# Fitting a nanobody to a YbhB/YbcL family protein

The chemical problem at this site is to cover greasy and charged groups with a single binding surface. The target, a YbhB/YbcL family Raf kinase inhibitor-like protein from Lactobacillaceae, presents a phenylalanine, prolines and a methionine among acidic and basic side chains, spread over strands and loops. A binder has to shield the nonpolar groups from water without burying a charge that has no partner.

Target sequence: MKIEIPTMNGFIPDCYSKFANADQKIDGKPSRSFPIFITDAPDNAKTLAIYFRDFDSVPVCGFTWIHWLAANLPVQEIPANISHSKNKSIDFVQGNNSNISKFLGENSGPVEGYTGPMPPDKTHYYTLTVYALDT

Starting nanobody: EVQLVESGGGLVQAGGSLRLSCVASGIILSEHLIAWYRQPPGNERDWVATINGGRIRYADSVKGRFTVSRDNAKNTLYLQMNSLEPEDTATYYCWDAFTDIWGQGTLVTVSS

A model of the two together, with the target as the first chain:
Amino acid sequence: MKIEIPTMNGFIPDCYSKFANADQKIDGKPSRSFPIFITDAPDNAKTLAIYFRDFDSVPVCGFTWIHWLAANLPVQEIPANISHSKNKSIDFVQGNNSNISKFLGENSGPVEGYTGPMPPDKTHYYTLTVYALDT
Amino acid sequence: EVQLVESGGGLVQAGGSLRLSCVASGIILSEHLIAWYRQPPGNERDWVATINGGRIRYADSVKGRFTVSRDNAKNTLYLQMNSLEPEDTATYYCWDAFTDIWGQGTLVTVSS
Repeated sequence: MKIEIPTMNGFIPDCYSKFANADQKIDGKPSRSFPIFITDAPDNAKTLAIYFRDFDSVPVCGFTWIHWLAANLPVQEIPANISHSKNKSIDFVQGNNSNISKFLGENSGPVEGYTGPMPPDKTHYYTLTVYALDT
Repeated sequence: EVQLVESGGGLVQAGGSLRLSCVASGIILSEHLIAWYRQPPGNERDWVATINGGRIRYADSVKGRFTVSRDNAKNTLYLQMNSLEPEDTATYYCWDAFTDIWGQGTLVTVSS
């Protein structure tokens, strides 16, 4: 299985991160999920799952920052803004991101679904894993 | 200011070919991930292909029949569509994943 996401020199574009426009944020947090283009999925795959996280957050806050958990996605391309779109054409489930943590206090933004990169100190490396599942 | 303009759509018989163009202004196409999408009448938008630098990827439904190319001097993306079937009937769009800008679309109708 091969995946492709929009990057410029290894960086996530502004519209999916802390430099997004106001209409691409919810409560000041980047909330427009990037697309994931998928090819050569296994023939027995029935669903996809997503795990997007920042391990470089450990020196800042003491734990890995979860940016996106999703499951039961169809085996197809994952459209941009699928996480918080009001008109979902795809039925899937999402988990909590790390905005639920007490570290952010009262202005956490959305605690379920996608929350985009907002590294406070330096360039962080993010890891995206897409799972192809037979269930 | 950022603008994508598709053209080259029309009516074609099954088994025929068309070449679509997407002309960009306000961006340099070679620096962005650009996608072709299509929307069949009464249906959801479907992904067709992406180009990201030198990497080109195709949806399984069009692989082997459609070819993406880019002319950097003209800042233009092409979709060469061969062996067209009635199921390829749709409005075809180009999309810049970096700016979230869509073109207006160009209609392709494939008759049986």

All structures and binding changes here come from a computer model, and none is measured. Residues are numbered sequentially along each chain rather than by an antibody scheme, and CDR1 to CDR3 are the nanobody's binding loops. Each design makes one or more swaps in the parent sequence, meaning the best binder predicted up to that point, and is compared with it.

## 1. Phe98→Trp

Introduce Phe98→Trp and what you get is a decline in predicted binding. In the parent sequence, this CDR3 phenylalanine lies against the target's Pro6, Thr7, Met8 and Pro13, a largely nonpolar patch of loop. With tryptophan, the model cannot place the binder reliably. The double ring may be too bulky for the patch, and Phe98 stays.

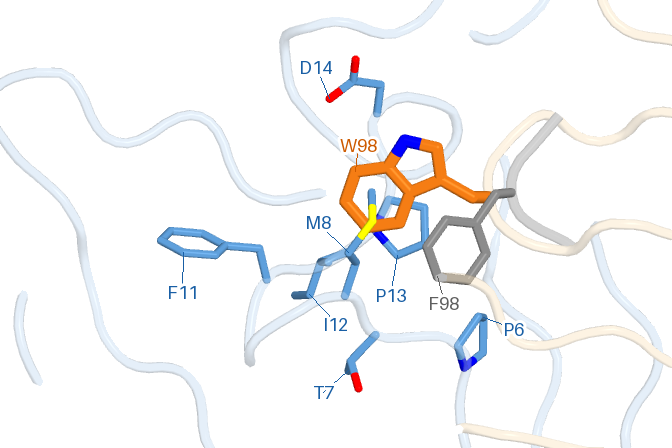
Phe98→Trp near target Pro6, Thr7, Met8 and Pro13, with the old side chain gray, the new one orange and target residues blue. In every panel, a dashed line is a polar contact in that particular model; only those that persist from model to model count as bonds in the text.

## 2. Leu33→Val

In this design, Leu33→Val renders the binder less sticky toward the target, the model predicts. Leu33, in CDR1, touches the target's Pro6 and Phe37, while the valine version has no dependable pose. Valine is also nonpolar, but it is shorter and may not span the gap between those rings. Leucine is kept.

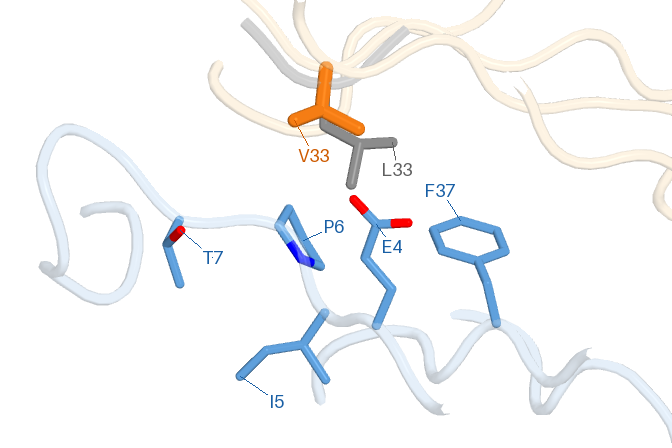
Leu33→Val beside target Ile5, Pro6 and Phe37.

## 3. Asn52→His and Trp95→Phe

Against the parent sequence, Asn52→His with Trp95→Phe likely wins on predicted binding. In CDR2, histidine keeps the hydrogen bond that asparagine makes to target Glu4, and it also rests on Thr7 and hydrogen-bonds to that residue's backbone. In CDR3, Trp95 sits against target Pro35 and Ala80, which the smaller phenylalanine only grazes. Elsewhere, binder Leu33 gains contact with target Ile5, and binder Ala35 with Phe37.

The extra hydrogen bond could help, as could a closer fit allowed by the smaller ring, but their effects cannot be separated. Both swaps enter the parent sequence.

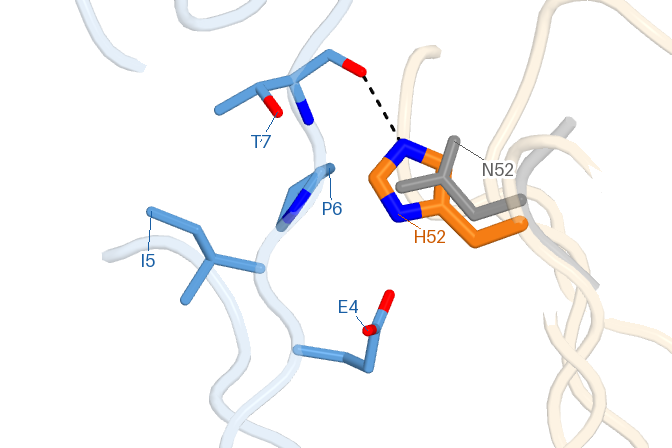
Asn52→His alongside target Glu4, Ile5, Pro6 and Thr7.

## 4. Ala97→Leu

Introduce Ala97→Leu and you get a steep decline in predicted binding. Ala97, in CDR3, touches target Pro6 and makes a backbone hydrogen bond to Tyr16. No convincing pose emerges with leucine. A backbone bond requires close approach, so there is probably room for a methyl group and little more. Alanine remains.

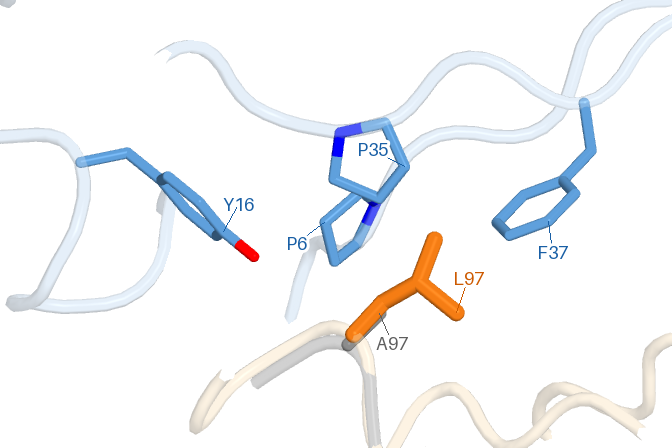
Ala97→Leu laid onto the earlier design's pose, near target Pro6, Tyr16, Pro35 and Phe37.

## 5. Asp100→Glu

Asp100→Glu renders the binder far less sticky in the model. The CDR3 aspartate lies against target Arg32 and forms a salt bridge with it, whereas the glutamate version cannot be positioned with confidence. The charge is unchanged, which suggests that the extra methylene carries the carboxylate beyond its best position. Asp100 stays.

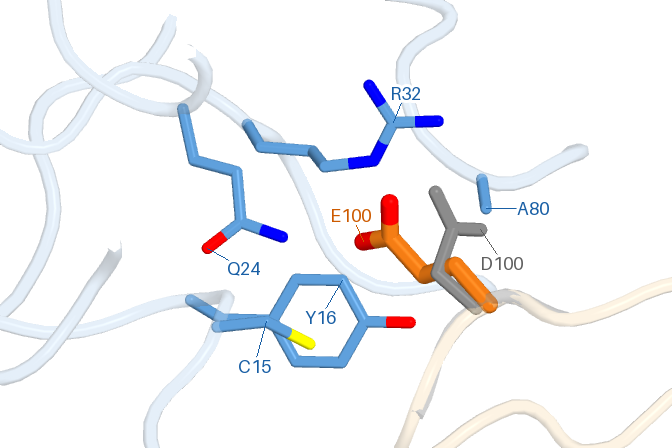
Asp100→Glu laid onto the earlier design's pose, near target Cys15, Tyr16 and Arg32.

## 6. Arg55→Phe

Against the parent sequence, Arg55→Phe is expected to lose on binding. Arg55, in CDR2, forms a salt bridge with Glu4 on a target strand. Phenylalanine has no charge to offer that carboxylate and finds no lasting contact with the target. Losing the ion pair probably explains the cost, and arginine is retained.

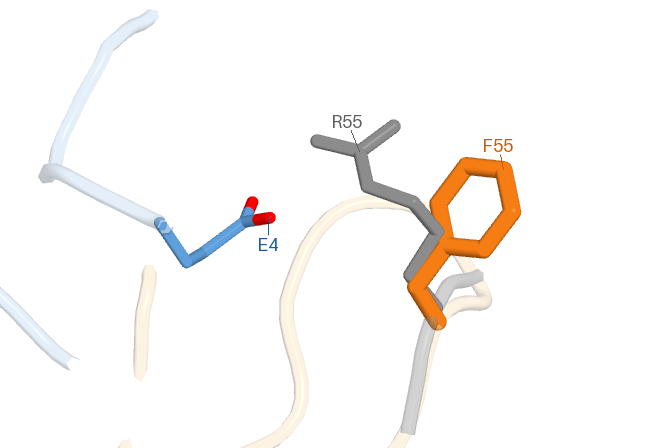
Arg55→Phe near target Glu4.

## 7. Thr50→Leu

Introduce Thr50→Leu and what you get is an improvement in predicted binding. Threonine at this CDR2 position touches only target Phe37, while leucine reaches Glu4 as well. The longer, wholly nonpolar side chain plausibly fills space between the phenyl ring and the carbon stem of the glutamate. Leu50 joins the parent sequence.

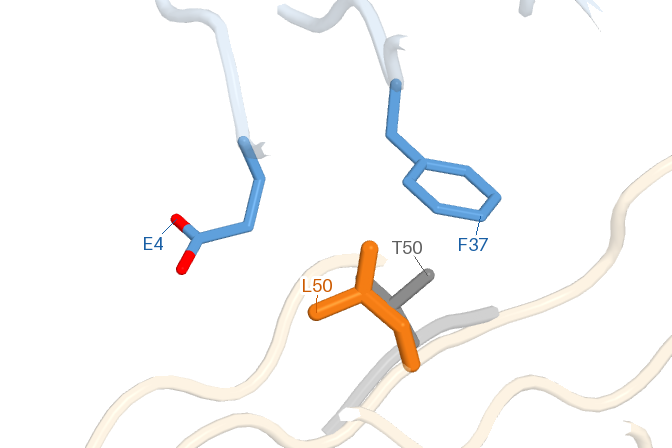
Thr50→Leu beside target Glu4 and Phe37.

## 8. Arg55→Tyr

In this design, Arg55→Tyr renders the binder much less sticky, by the model's estimate. Arginine both leans on target Glu4 and pairs with its charge, and with tyrosine the model finds no trustworthy arrangement. A hydroxyl can donate a hydrogen bond, but it seems a poor substitute for a positive charge on a flexible arm. Arg55 stays.

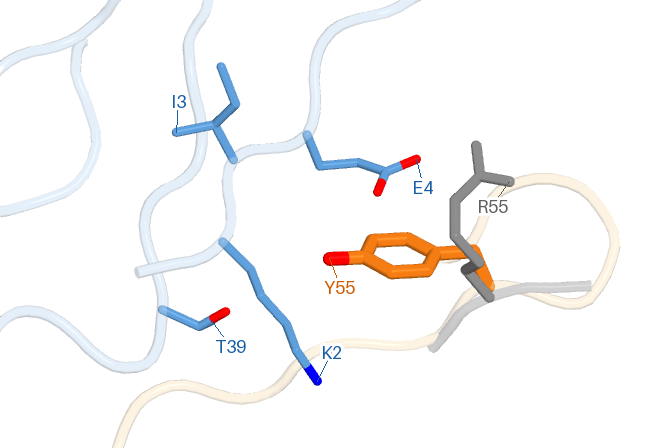
Arg55→Tyr laid onto the earlier design's pose, near target Lys2, Ile3, Glu4 and Thr39.

## 9. Glu31→Val

Against the parent sequence, Glu31→Val likely ties on predicted binding. Glutamate and valine both touch target Met8 from this CDR1 position. Exchanging a charged side chain for a greasy one makes little difference, which suggests a peripheral contact. The parent sequence keeps Glu31.

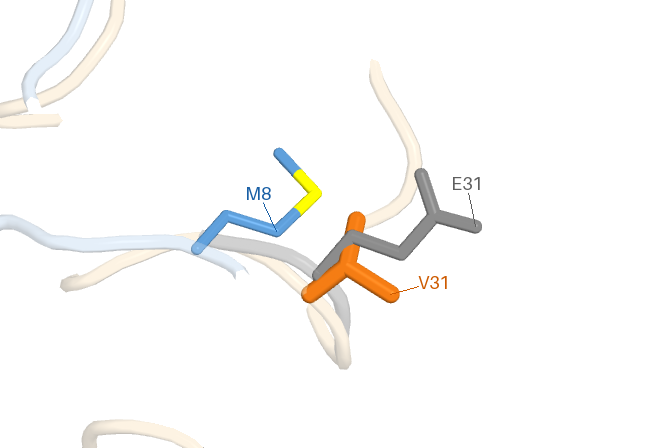
Glu31→Val next to target Met8.

## 10. Glu31→Asp

Introduce Glu31→Asp and you get no real shift in predicted binding. The shorter acid still touches target Met8. Side-chain length seems to matter much less here than at binder position 100, perhaps because there is no salt bridge to keep aligned. The swap is not adopted.

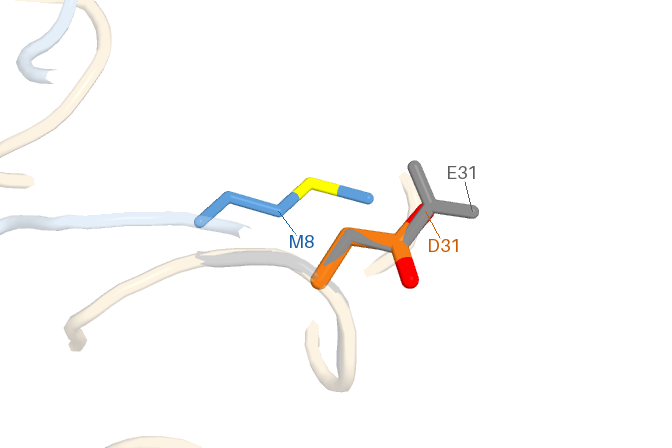
Glu31→Asp next to target Met8.

## 11. Arg57→Gln

The model predicts that Arg57→Gln renders the binder less sticky. Arg57, in CDR2, rests on target Thr39. Glutamine preserves that contact and adds a hydrogen bond to the same residue, so the contacts alone do not explain the loss. Arginine's positive charge may be useful near the target's Glu4, and it is kept.

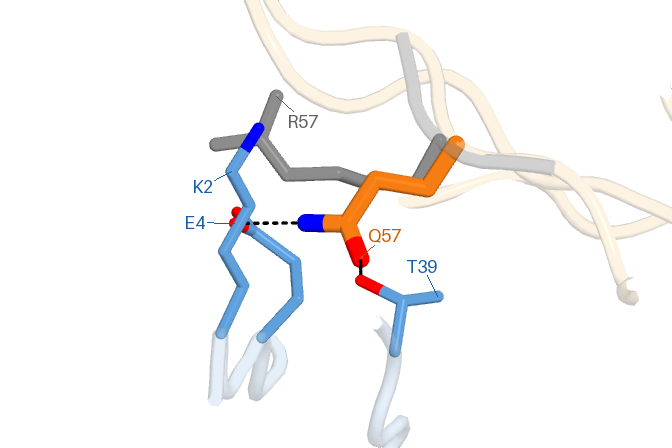
Arg57→Gln among target Lys2, Glu4 and Thr39.

## 12. Arg57→His

Against the parent sequence, Arg57→His is predicted to lose heavily on binding. Where arginine lies on target Thr39, histidine leaves the model without a reliable pose. Like glutamine, it is shorter than arginine and mostly neutral, so reach, charge or both may matter. Arg57 remains.

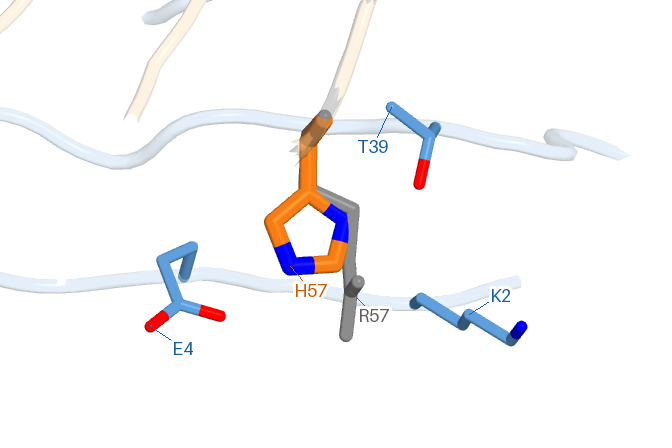
Arg57→His laid onto the earlier design's pose, near target Lys2, Glu4 and Thr39.

## 13. Leu33→Tyr

Introduce Leu33→Tyr and what you get is a sharp decline in predicted binding. Leucine touches target Ile5, Pro6 and Phe37, whereas tyrosine trades Phe37 for Thr7. Binder His52 loses its hydrogen bond and packing with Glu4, and binder Glu31 leaves Met8. A new salt bridge from binder Arg57 to Glu4 does not make up for this.

The large ring appears to disturb its neighbors. Taken with the valine result, this suggests a space sized for leucine, which stays.

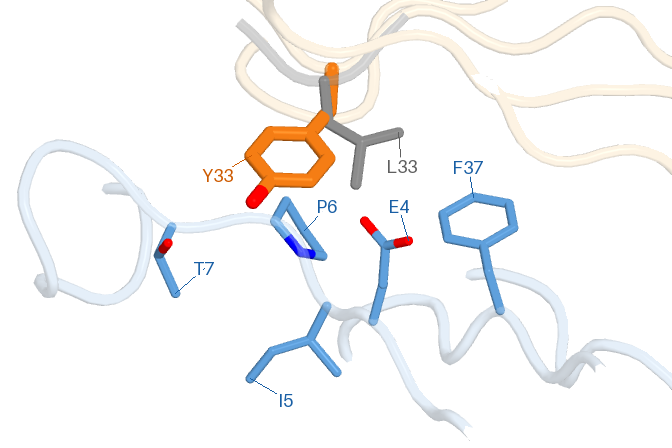
Leu33→Tyr among target Ile5, Pro6, Thr7 and Phe37.

## 14. Glu31→Asp and Leu50→Asn

Together, Glu31→Asp and Leu50→Asn render the binder far less sticky in the prediction. Asp31 still touches target Met8. Asn50 keeps Phe37 but no longer reaches Glu4, and binder Leu33 loses Ile5. Because Glu31→Asp alone is neutral in design 10, Leu50→Asn is the probable cause: a short polar amide is ill suited to filling space beside a phenyl ring. Neither swap is kept.

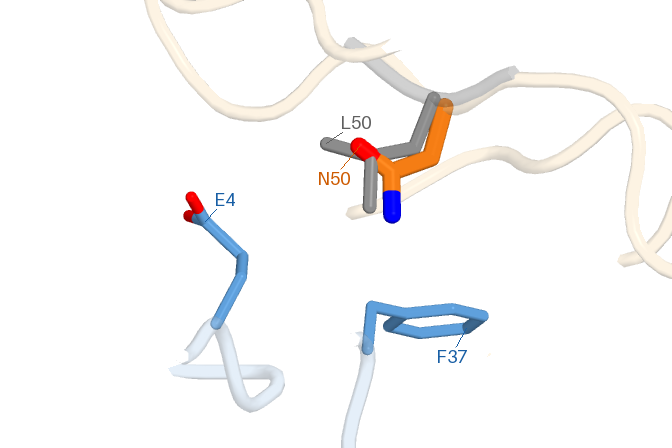
Leu50→Asn beside target Glu4 and Phe37.

## 15. Phe98→Ile

Against the parent sequence, Phe98→Ile likely wins on computed binding. Isoleucine touches the same target residues as phenylalanine: Pro6, Thr7, Met8 and Pro13. The differences lie elsewhere. Binder His32 takes over the Met8 contact from Glu31, Arg57 gains a salt bridge to target Glu4, and Asp100 reaches Cys15, while His52 stops packing against Glu4 and Pro6.

A more compact nonpolar side chain may let the whole interface settle differently, a reading that also fits the tryptophan result. Ile98 is carried forward.

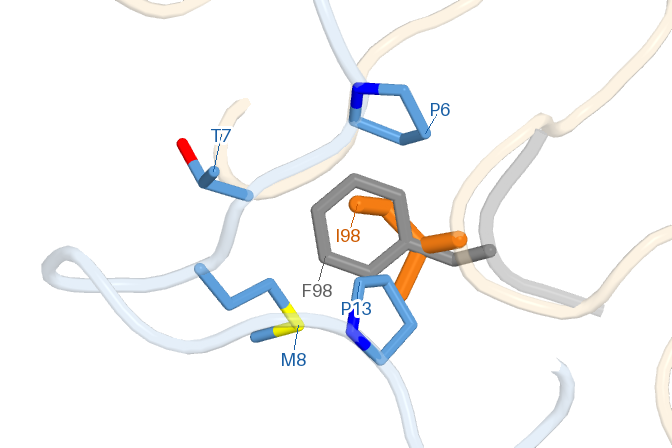
Phe98→Ile against target Pro6, Thr7, Met8 and Pro13.

## 16. Arg57→Trp and Ile98→Tyr

Introduce Arg57→Trp with Ile98→Tyr and you get a large decline in predicted binding. Trp57 spreads across target Lys2, Ile3, Glu4, Phe37, Ile38 and Thr39. It removes arginine's unfavorable closeness to Lys2, but also its salt bridge to Glu4. Tyr98 keeps isoleucine's contacts and adds a hydrogen bond to the Thr7 backbone.

Elsewhere, binder His52 regains packing on Glu4 as Arg55 loses it, His32 leaves Met8, and Trp47 leaves Thr39. Either swap could be responsible, and both are dropped. Touching more of the target does not guarantee a better fit.

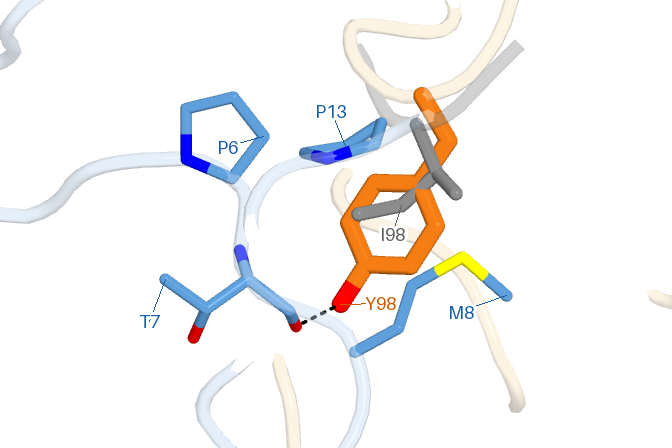
Ile98→Tyr against target Pro6, Thr7, Met8 and Pro13.

## 17. Leu33→Ser and Leu50→Phe

In this design, Leu33→Ser and Leu50→Phe render the binder much less sticky, according to the model. Ser33 keeps target Pro6 and hydrogen-bonds to the Thr7 backbone, but gives up Ile5 and Phe37. Phe50 touches Glu4 and Phe37, as leucine does. Binder His52 loses its hydrogen bonds to both Glu4 and Thr7. Lost nonpolar packing at position 33 or crowding at position 50 could account for the result, and both leucines stay.

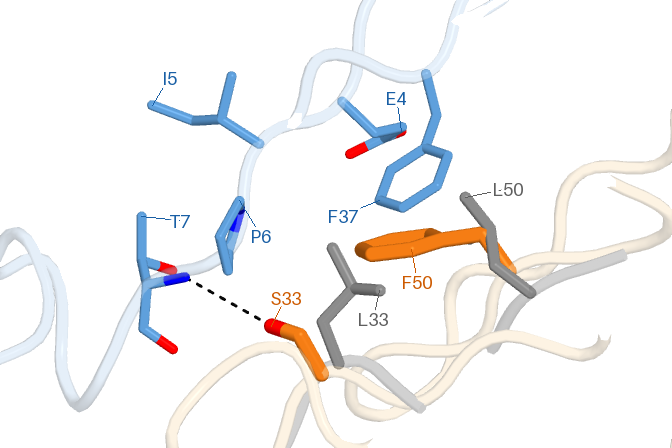
Leu33→Ser and Leu50→Phe near target Glu4, Ile5, Pro6, Thr7 and Phe37.

## The resulting nanobody

The best overall is design 15, which carries Thr50→Leu, Asn52→His, Trp95→Phe and Phe98→Ile. It is predicted to bind far better than the starting nanobody, though the model is only moderately confident of its interface.

Final sequence: EVQLVESGGGLVQAGGSLRLSCVASGIILSEHLIAWYRQPPGNERDWVALIHGGRIRYADSVKGRFTVSRDNAKNTLYLQMNSLEPEDTATYYCFDAITDIWGQGTLVTVSS

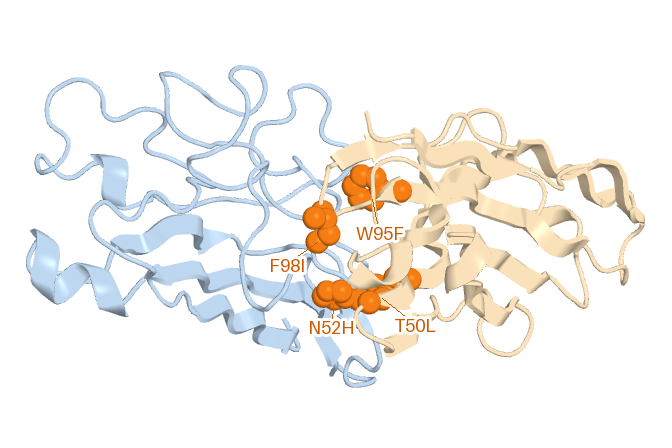
The whole final complex, with the target pale blue, the binder pale orange and side chains that differ from the start as orange spheres.

## What this target wants from a binder

The predictions favor medium-sized aliphatic side chains over the target's nonpolar surface: leucine at binder position 33 against Ile5, Pro6 and Phe37, leucine at 50 against Phe37 and Glu4, and isoleucine at 98 against Pro6, Thr7, Met8 and Pro13. Position 97 appears to need something as small as alanine, with its backbone bonded to target Tyr16.

Around that core, they favor well-placed polar partners. Target Glu4 pairs with binder Arg55 and Arg57 and hydrogen-bonds to His52, although the histidine's benefit is not separated from that of Phe95. Target Arg32 is better served by aspartate than by glutamate at position 100. Binder position 31 tolerates both alternatives tried. In the framework, Tyr37 and Trp47 cover target Phe37 and Glu77, and Lys63 pairs with Asp40, but these positions are untested.

The predictions argue against extra bulk at 33, 97 and 98, a shorter side chain at 33, a small polar one at 50, and replacing either arginine with a neutral residue. An added hydrogen bond or a broader contact is not enough on its own, especially when it comes at the expense of existing packing or charge pairing.